# Designing a nanobody against an XRE family transcriptional regulator

Target, an XRE family transcriptional regulator from Burkholderiaceae: MPIHYKHPPAKNLADLKAELGLTGKQMADLCWLAGDQHWRKYTNPRDPRPMSAQMLFTMMAQLELDKETLERIFERMRRAGAEFSPVPDGEQQP

Starting nanobody, numbered sequentially along the chain: QVQLQESGGGLVQPGGSLRLSCAASGTTFKDAPVGWYRQAPGKERELVASILNVYFITYAESVEGRFTISRDNVKNTLYLQMNSLKPEDTAMYYCRDYRSKSWGQGTQVTVSS

A model of the two together, with the target as the first chain:
Amino acid sequence: MPIHYKHPPAKNLADLKAELGLTGKQMADLCWLAGDQHWRKYTNPRDPRPMSAQMLFTMMAQLELDKETLERIFERMRRAGAEFSPVPDGEQQP
Amino acid sequence: QVQLQESGGGLVQPGGSLRLSCAASGTTFKDAPVGWYRQAPGKERELVASILNVYFITYAESVEGRFTISRDNVKNTLYLQMNSLKPEDTAMYYCRDYRSKSWGQGTQVTVSS
């Protein structure tokens, strides 16, 4: 059974960005959005894009989980066959 | 009760360096999202640097390459190393613990000749 999910209101997402003090680009990076994806699409006051549960989970996990748990998750991703390099520039190369 | 105490501010000449410290009690900085903010007179408080996790460290564009945020989990202390200081860096500097949403009292940095 998948989870029941209702995306957060755009205002709550805008408030979160303000609370963290990040730019839209930094918020997009926190969510692992692809390079042409923009945070502002999720906070548009008139027609916001609904945030997926996956995007929200990615963001919250990075804010909540400790280093050891994050590292274990990344290792499982690599064992599944992913090439994964978090953090510094230039690490993602197909 | 969470308490954050900043220190290390002062008066320096342009090009100088300072290291700010923020000691925490009633909470731990280990693995918590933390950051340094600053507020100049008449301006809004702005993020200077943050550690959201060990893989997500951010800097304001105006300080990138000059400032370094770091954390000492043993001393439960957050640091901001500030090099190549400019008059524009003059502000009250605050540390923040995102989990408790707490702020410190601030430490003044003044950069002038």
């Amino acid at each position: 059974m998948p989870i029941h999910y209702k995306h957060p209101p755009a205002k709550n997402l805008a408030d979160l960005k303000a609370e963290l003090g990040l730019t839209g680009k930094q918020m997009a990076d926190l969510c692992w959005l692809a390079g042409d994806q923009h945070w502002r699409k999720y906070t548009n006051p008139r027609d916001p894009r609904p945030m997926s549960a996956q995007m929200l989970f990615t963001m919250m996990a990075q804010l909540e989980l400790d280093k050891e748990t994050l590292e274990r998750i990344f290792e499982r991703m690599r064992r599944a066959g992913a090439e994964f390099s978090p953090v510094p520039d230039g690490e993602q190369q197909p | 009760q969470v308490q954050l105490q900043e220190s290390g501010g002062g008066l320096v000449q342009p090009g100088g360096s300072l290291r700010l410290s923020c000691a925490a009690s009633g909470t731990t900085f280990k693995d918590a999202p933390v950051g340094w903010y600053r507020q100049a007179p008449g301006k809004e408080r702005e993020l200077v640097a943050s550690i959201l996790n060990v893989y997500f460290i951010t800097y304001a564009e105006s300080v990138e390459g000059r400032f370094t945020i770091s954390r000492d989990n043993v001393k439960n202390t957050l640091y901001l190393q500030m090099n190549s200081l400019k008059p524009e860096d003059t502000a009250m500097y605050y540390c923040r613990d995102y989990r408790s949403k707490s702020w410190g009292q601030g430490t003044q940095v003044t950069v002038s000749s």

All structures and effects on binding here come from computer prediction, not laboratory measurement.

## CDR2 and neighboring CDR3

Trial 1. The binder's Asn53 hydrogen-bonds to target Gln62 and touches Leu70, while its Tyr55 bonds to target Glu71 and rests against Phe74 and Pro86. What does N53T+Y55V do to predicted affinity?

Prediction: Lowers it sharply. No reliable binding pose emerges. The shorter, branched side chains probably cannot reach the same partners, though their effects cannot be separated.

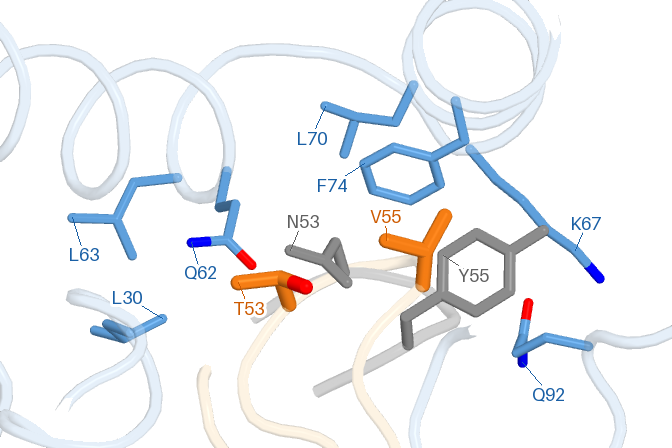
N53T+Y55V near target Gln62, Leu70 and Phe74, with old side chains gray, new ones orange and target residues blue. Each close-up shows one of several predicted models, with close polar atoms joined by dashes; a bond that most other predictions lack is treated as absent in the text.

Trial 2. Binder Leu52 nestles against target Leu22, Leu30 and Leu63. Would L52Y bind differently in the model from the current lead, still the starting design?

Prediction: Yes, far more weakly. The model cannot place the binder with confidence. Tyrosine is probably too bulky and polar for this leucine cluster.

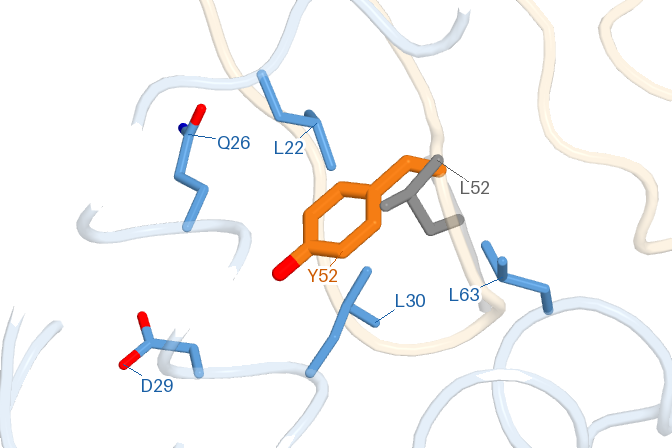
L52Y with target Leu22, Leu30 and Leu63.

Trial 3. Binder Thr58 touches target Leu22 and Gln26, and binder Arg96 hydrogen-bonds to the target's Glu19 backbone. Does T58S+R96E send predicted binding up, down or leave it flat?

Prediction: Far down, with no dependable pose. Serine lacks threonine's methyl group for packing, and glutamate may repel target Glu19. Either could be responsible.

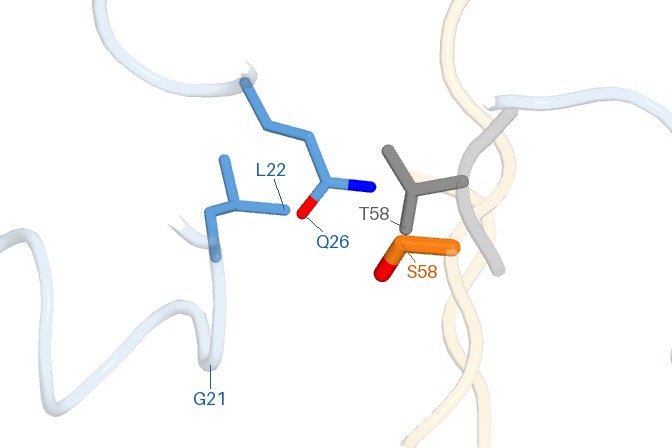
T58S with target Gly21, Leu22 and Gln26.

## The patch around target Gln26, Asp29 and Leu30

Trial 4. Binder Phe56 lies against target Gln26, Asp29 and Leu30. Where does F56R land relative to the current lead?

Prediction: Below it. Arginine touches target Asp29 and bonds to its backbone, but leaves Gln26 and Leu30, and binder Asn53 loses a bond to target Gln62. The ring's coverage seems worth more than a positive charge.

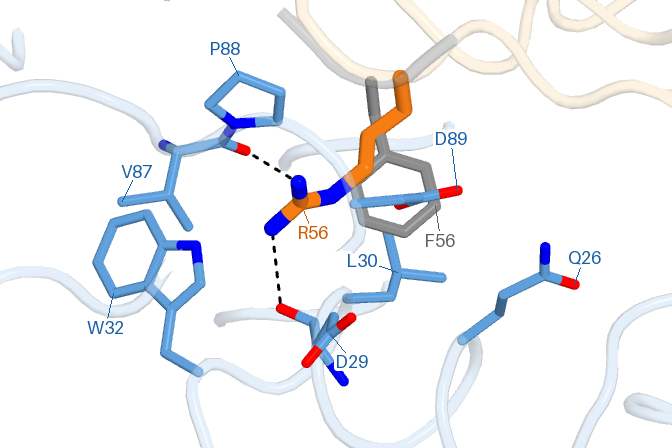
F56R with target Gln26, Asp29 and Leu30.

Trial 5. Binder Phe56 and Thr58 share target Gln26, with Thr58 also reaching Leu22. Is F56Y+T58V expected to be affinity-enhancing, affinity-reducing or neutral?

Prediction: Affinity-enhancing, and it becomes the current lead. Tyr56 still covers target Asp29 and Leu30 and adds a hydrogen bond to the Gln26 backbone. Val58 keeps threonine's contacts, although binder Leu52 slips off target Leu30. The new bond or the more hydrophobic valine could explain the gain.

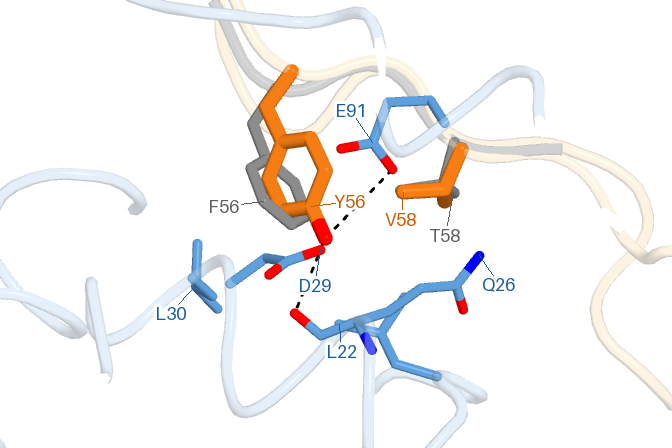
F56Y+T58V with target Leu22, Gln26, Asp29 and Leu30.

Trial 6. Binder Tyr55 engages target Glu71, Phe74 and Pro86, and binder Tyr56 engages target Gln26, Asp29 and Leu30. What does Y55S+Y56D do to predicted affinity?

Prediction: Lowers it greatly. The pose becomes uncertain. Losing both rings probably strips away much of the packing, and aspartate may also repel target Asp29.

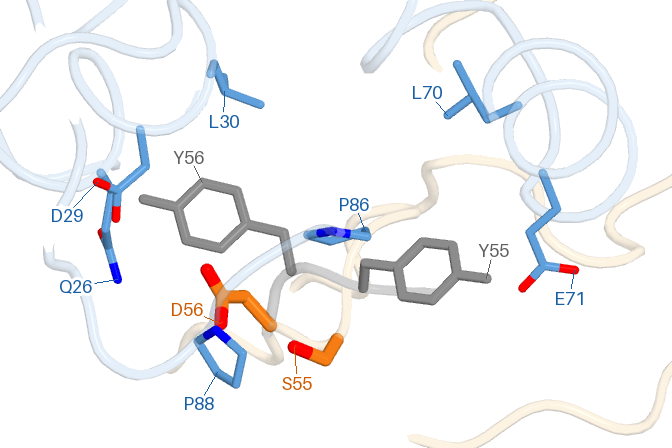
Y55S+Y56D with target Asp29, Leu30, Glu71 and Pro86.

Trial 7. Binder Tyr56 bonds to the target's Gln26 backbone and covers Asp29 and Leu30. Would Y56N alter modelled binding?

Prediction: Yes, it weakens it. Asparagine keeps target Leu30 and bonds to Gln62, but gives up Gln26 and Asp29. Binder Leu52 regains target Leu30, while binder Tyr55 stops packing against target Glu71. A small amide apparently cannot replace the ring.

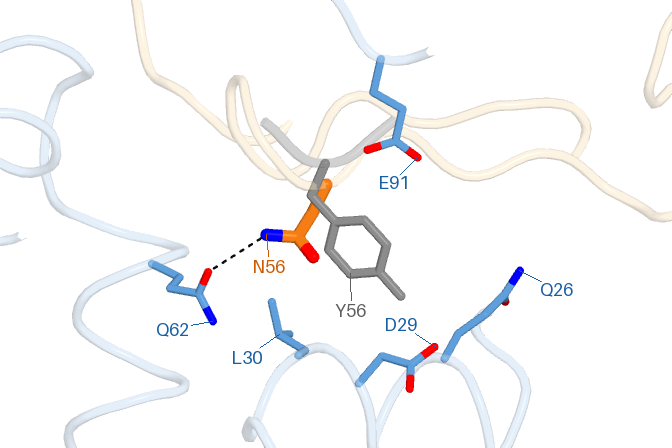
Y56N with target Gln26, Asp29, Leu30 and Gln62.

## CDR2 and the contact with target Glu19

Trial 8. Binder Tyr55 spans target Glu71, Phe74 and Pro86, and in the current lead Arg96 forms a salt bridge with target Glu19. With Y55A+R96V, is predicted binding up, down or flat?

Prediction: Down. Ala55 reaches only target Pro86, and Val96 makes no lasting contact. The binder shifts, bringing its Asp31 against target Lys67 and breaking its Asn53 bond to the target's Gln62 backbone. Either change could contribute.

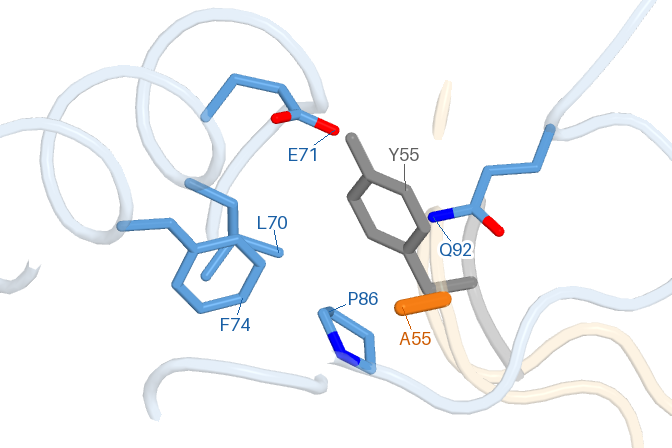
Y55A with target Glu71, Phe74 and Pro86.

Trial 9. Binder Tyr59 only grazes target Gln26, while binder Arg96 pairs with target Glu19. Where does Y59H+R96L land against the current lead?

Prediction: On par, so the lead stays. His59 likewise skims target Gln26, Leu96 hardly meets target Glu19, and binder Lys101 now packs against that glutamate. The Arg96 salt bridge appears dispensable, which suggests the lost ring mattered more in trial 8.

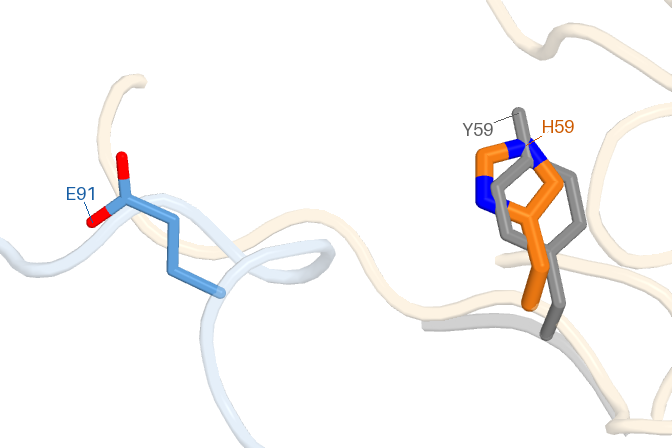
Y59H with target Glu91.

Trial 10. Binder Tyr55 and Tyr56 bond to target Glu71 and the Gln26 backbone, respectively, and cover nearby hydrophobic residues. Is Y55R+Y56Q expected to enhance affinity, reduce it or be neutral?

Prediction: Strongly affinity-reducing. No convincing complex forms. Both replacements can hydrogen-bond, but flexible polar chains probably pack less well than flat rings.

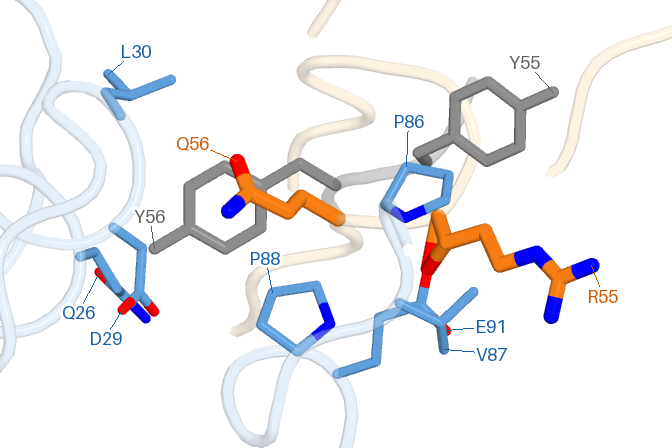
Y55R+Y56Q with target Gln26, Asp29, Leu30 and Pro86.

Trial 11. Binder Tyr56 covers target Asp29 and Leu30, and binder Val58 touches target Leu22 and Gln26. What does Y56P+V58S do to predicted affinity?

Prediction: Lowers it steeply, leaving the pose unresolved. Both changes remove packing surface, and proline might also distort the backbone here.

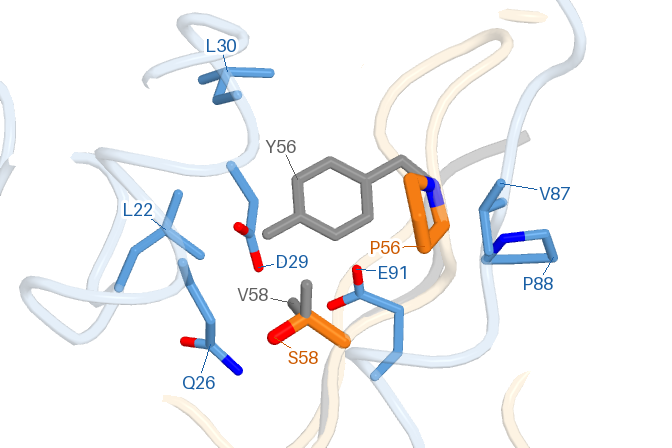
Y56P+V58S laid onto the earlier design's pose, with target Leu22, Gln26, Asp29 and Leu30.

Trial 12. Binder Val58 sits against target Leu22 and Gln26. Would V58P bind differently from the current lead in the model?

Prediction: Yes, more strongly, making it the current lead. Proline keeps both contacts, the binder's Tyr59 backbone bonds to target Gln26, and binder Leu52 returns to target Leu30. Binder Arg96 loses its salt bridge with target Glu19. Proline's rigidity may hold the neighboring backbone in a favorable shape.

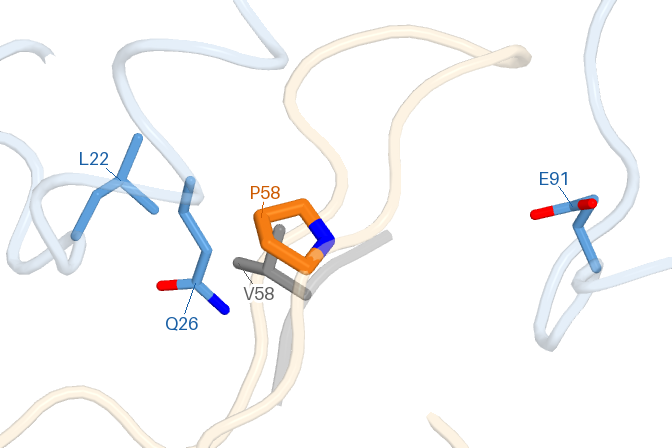
V58P with target Leu22 and Gln26.

Trial 13. Binder Phe29 has no lasting target contact, and binder Arg96 now only brushes target Glu19. Does F29S+R96K move predicted binding up, down or neither?

Prediction: Up, and both changes enter the current lead. Lys96 bonds to the target's Glu19 backbone, and binder Arg99 gains a bond to the target's Leu63 backbone. Ser29 stays off the target. Lysine offers the more visible explanation, but serine could act indirectly.

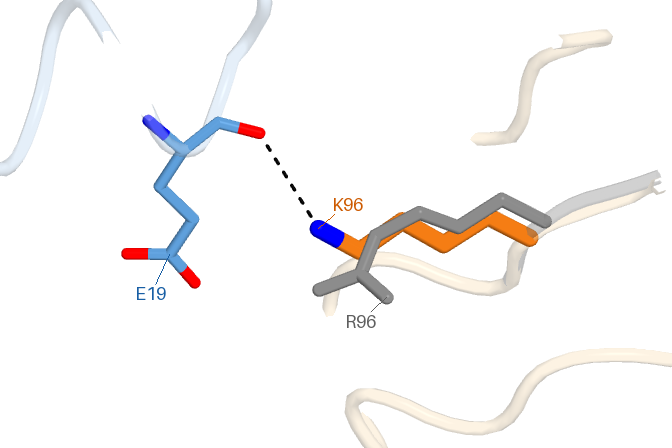
R96K with target Glu19.

Trial 14. Binder Pro58 meets target Leu22 and Gln26, and binder Lys96 bonds to the target's Glu19 backbone. Where does P58T+K96R, restoring both original residues, land against the current lead?

Prediction: Far below it. Thr58 keeps proline's partners, and Arg96 keeps the backbone bond and adds a salt bridge to target Glu19. However, binder Tyr59 loses its backbone bond to target Gln26. That fits a shaping role for proline, though the contacts hardly explain so large a drop.

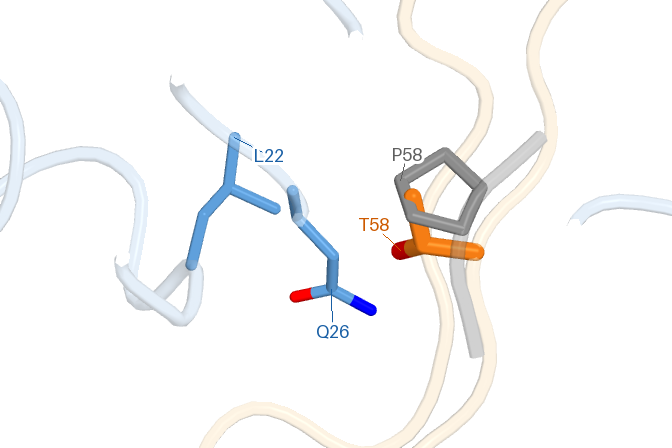
P58T with target Leu22 and Gln26.

## Contacts across the binder's loops

Trial 15. Binder Asp31 touches target Asp66 and Lys67 and bonds to the Lys67 backbone, close to the like-charged Glu68. Binder Tyr59 bonds through its backbone to target Gln26. Is D31Y+Y59I expected to be affinity-enhancing, affinity-reducing or neutral?

Prediction: Affinity-reducing. Tyr31 retains only target Asp66, and Ile59 scarcely reaches target Gln26. The lost hydrogen bonds seem to outweigh any relief from charge repulsion.

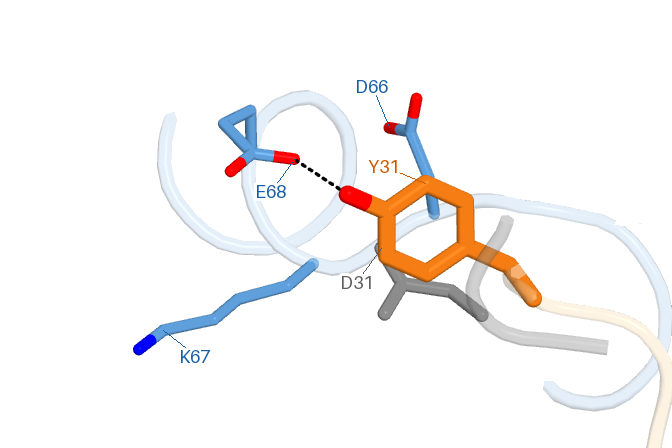
D31Y with target Asp66, Lys67 and Glu68.

Trial 16. Binder Lys30 forms a salt bridge with target Glu68, while binder Tyr98 rests on target Leu20 and bonds to its backbone. What does K30N+Y98G do to predicted affinity?

Prediction: Lowers it. Neither replacement holds a target contact, and binder Asp31 and Tyr37 lose bonds to the backbones of target Lys67 and Glu19, respectively. Either original residue may help steady the nearby contacts.

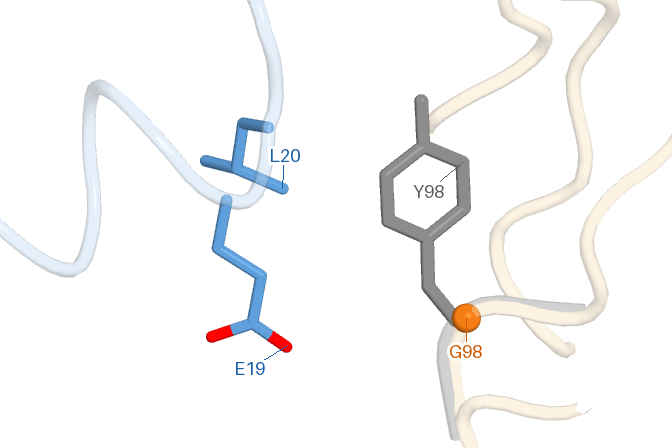
Y98G with target Glu19 and Leu20.

Trial 17. Binder Asn53 bonds to both the side chain and backbone of target Gln62 and touches Leu70. Would N53L alter modelled binding?

Prediction: Yes, it weakens it severely, and no trustworthy pose remains. Leucine is similar in size but its side chain cannot hydrogen-bond, so the amide probably serves as an anchor.

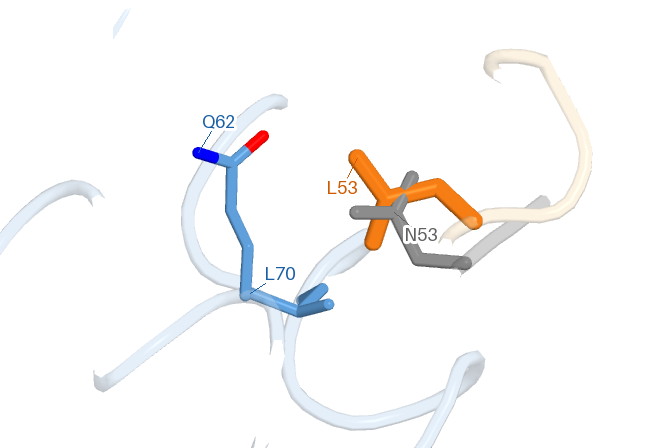
N53L with target Gln62 and Leu70.

Trial 18. Binder Tyr55 engages target Glu71, Phe74, Pro86 and now Gln92, while binder Tyr59 bonds to target Gln26. With Y55K+Y59F, is predicted binding up, down or flat?

Prediction: Down. Lys55 keeps only target Pro86, whereas Phe59 preserves its backbone bond and adds target Gly90. The pose moves, pressing binder Asn53 against target Gln62 and taking binder Leu52 off target Leu30. The missing ring at 55 is the likelier cause.

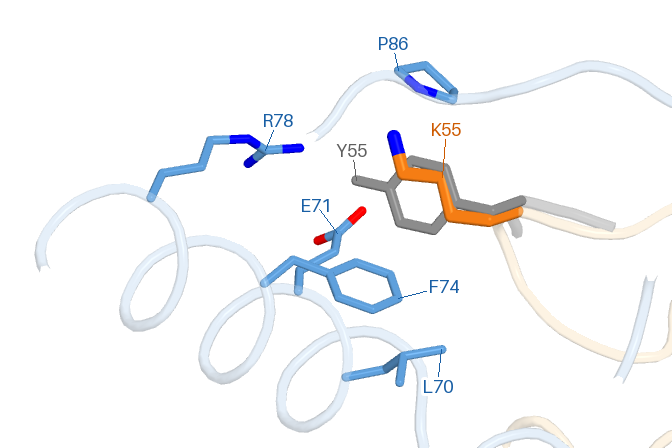
Y55K with target Glu71, Phe74 and Pro86.

Trial 19. Binder Tyr56 bonds to the target's Gln26 backbone and covers Asp29, Leu30 and Gln92. Where does Y56T land relative to the current lead?

Prediction: Below it. Threonine abandons those contacts and bonds to target Gln62, while binder Asn53 loses a bond to that same residue. Threonine seems too small to span the patch and may compete with Asn53.

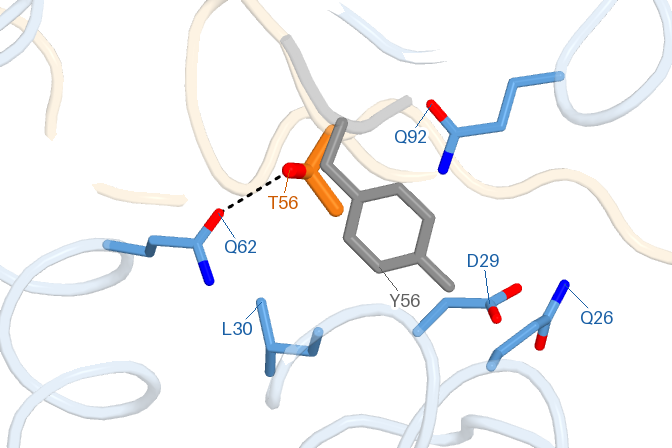
Y56T with target Gln26, Asp29, Leu30 and Gln62.

## What this target wants from a binder

The best design, from trial 13, carries F29S+F56Y+T58P+R96K. It has a confidently modelled interface and is predicted to bind far better than the start.

Final sequence: QVQLQESGGGLVQPGGSLRLSCAASGTTSKDAPVGWYRQAPGKERELVASILNVYYIPYAESVEGRFTISRDNVKNTLYLQMNSLKPEDTAMYYCKDYRSKSWGQGTQVTVSS

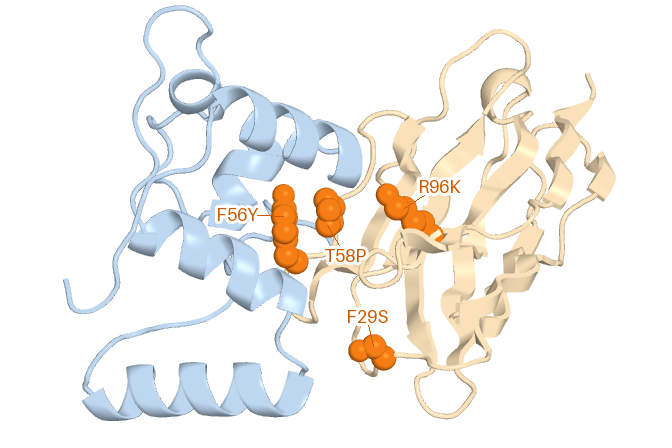
The whole final complex, with the target pale blue, the binder pale orange and side chains that differ from the start as orange spheres.

The predictions favor an interface centered on CDR2: binder Leu52 against the target's leucines, the Asn53 amide on target Gln62, Tyr55 across target Glu71 and Phe74, and Tyr56 over target Gln26 to Leu30. Proline is favored at binder position 58, probably for backbone shape. Support for Tyr55 comes only from paired changes.

Around this core, the predictions favor binder Lys96 near target Glu19, alongside Ser29, and retaining Lys30, Asp31 and Tyr98, though none is tested alone. Binder Tyr37, Arg99 and Lys101 also make polar contacts but are never varied.

They disfavor a bulky ring at binder position 52, a hydrophobic replacement at 53, and small or flexible side chains at 55 and 56. Against this target, aromatic packing and well-placed hydrogen bonds appear to do more for predicted affinity than adding positive charge beside an acidic residue.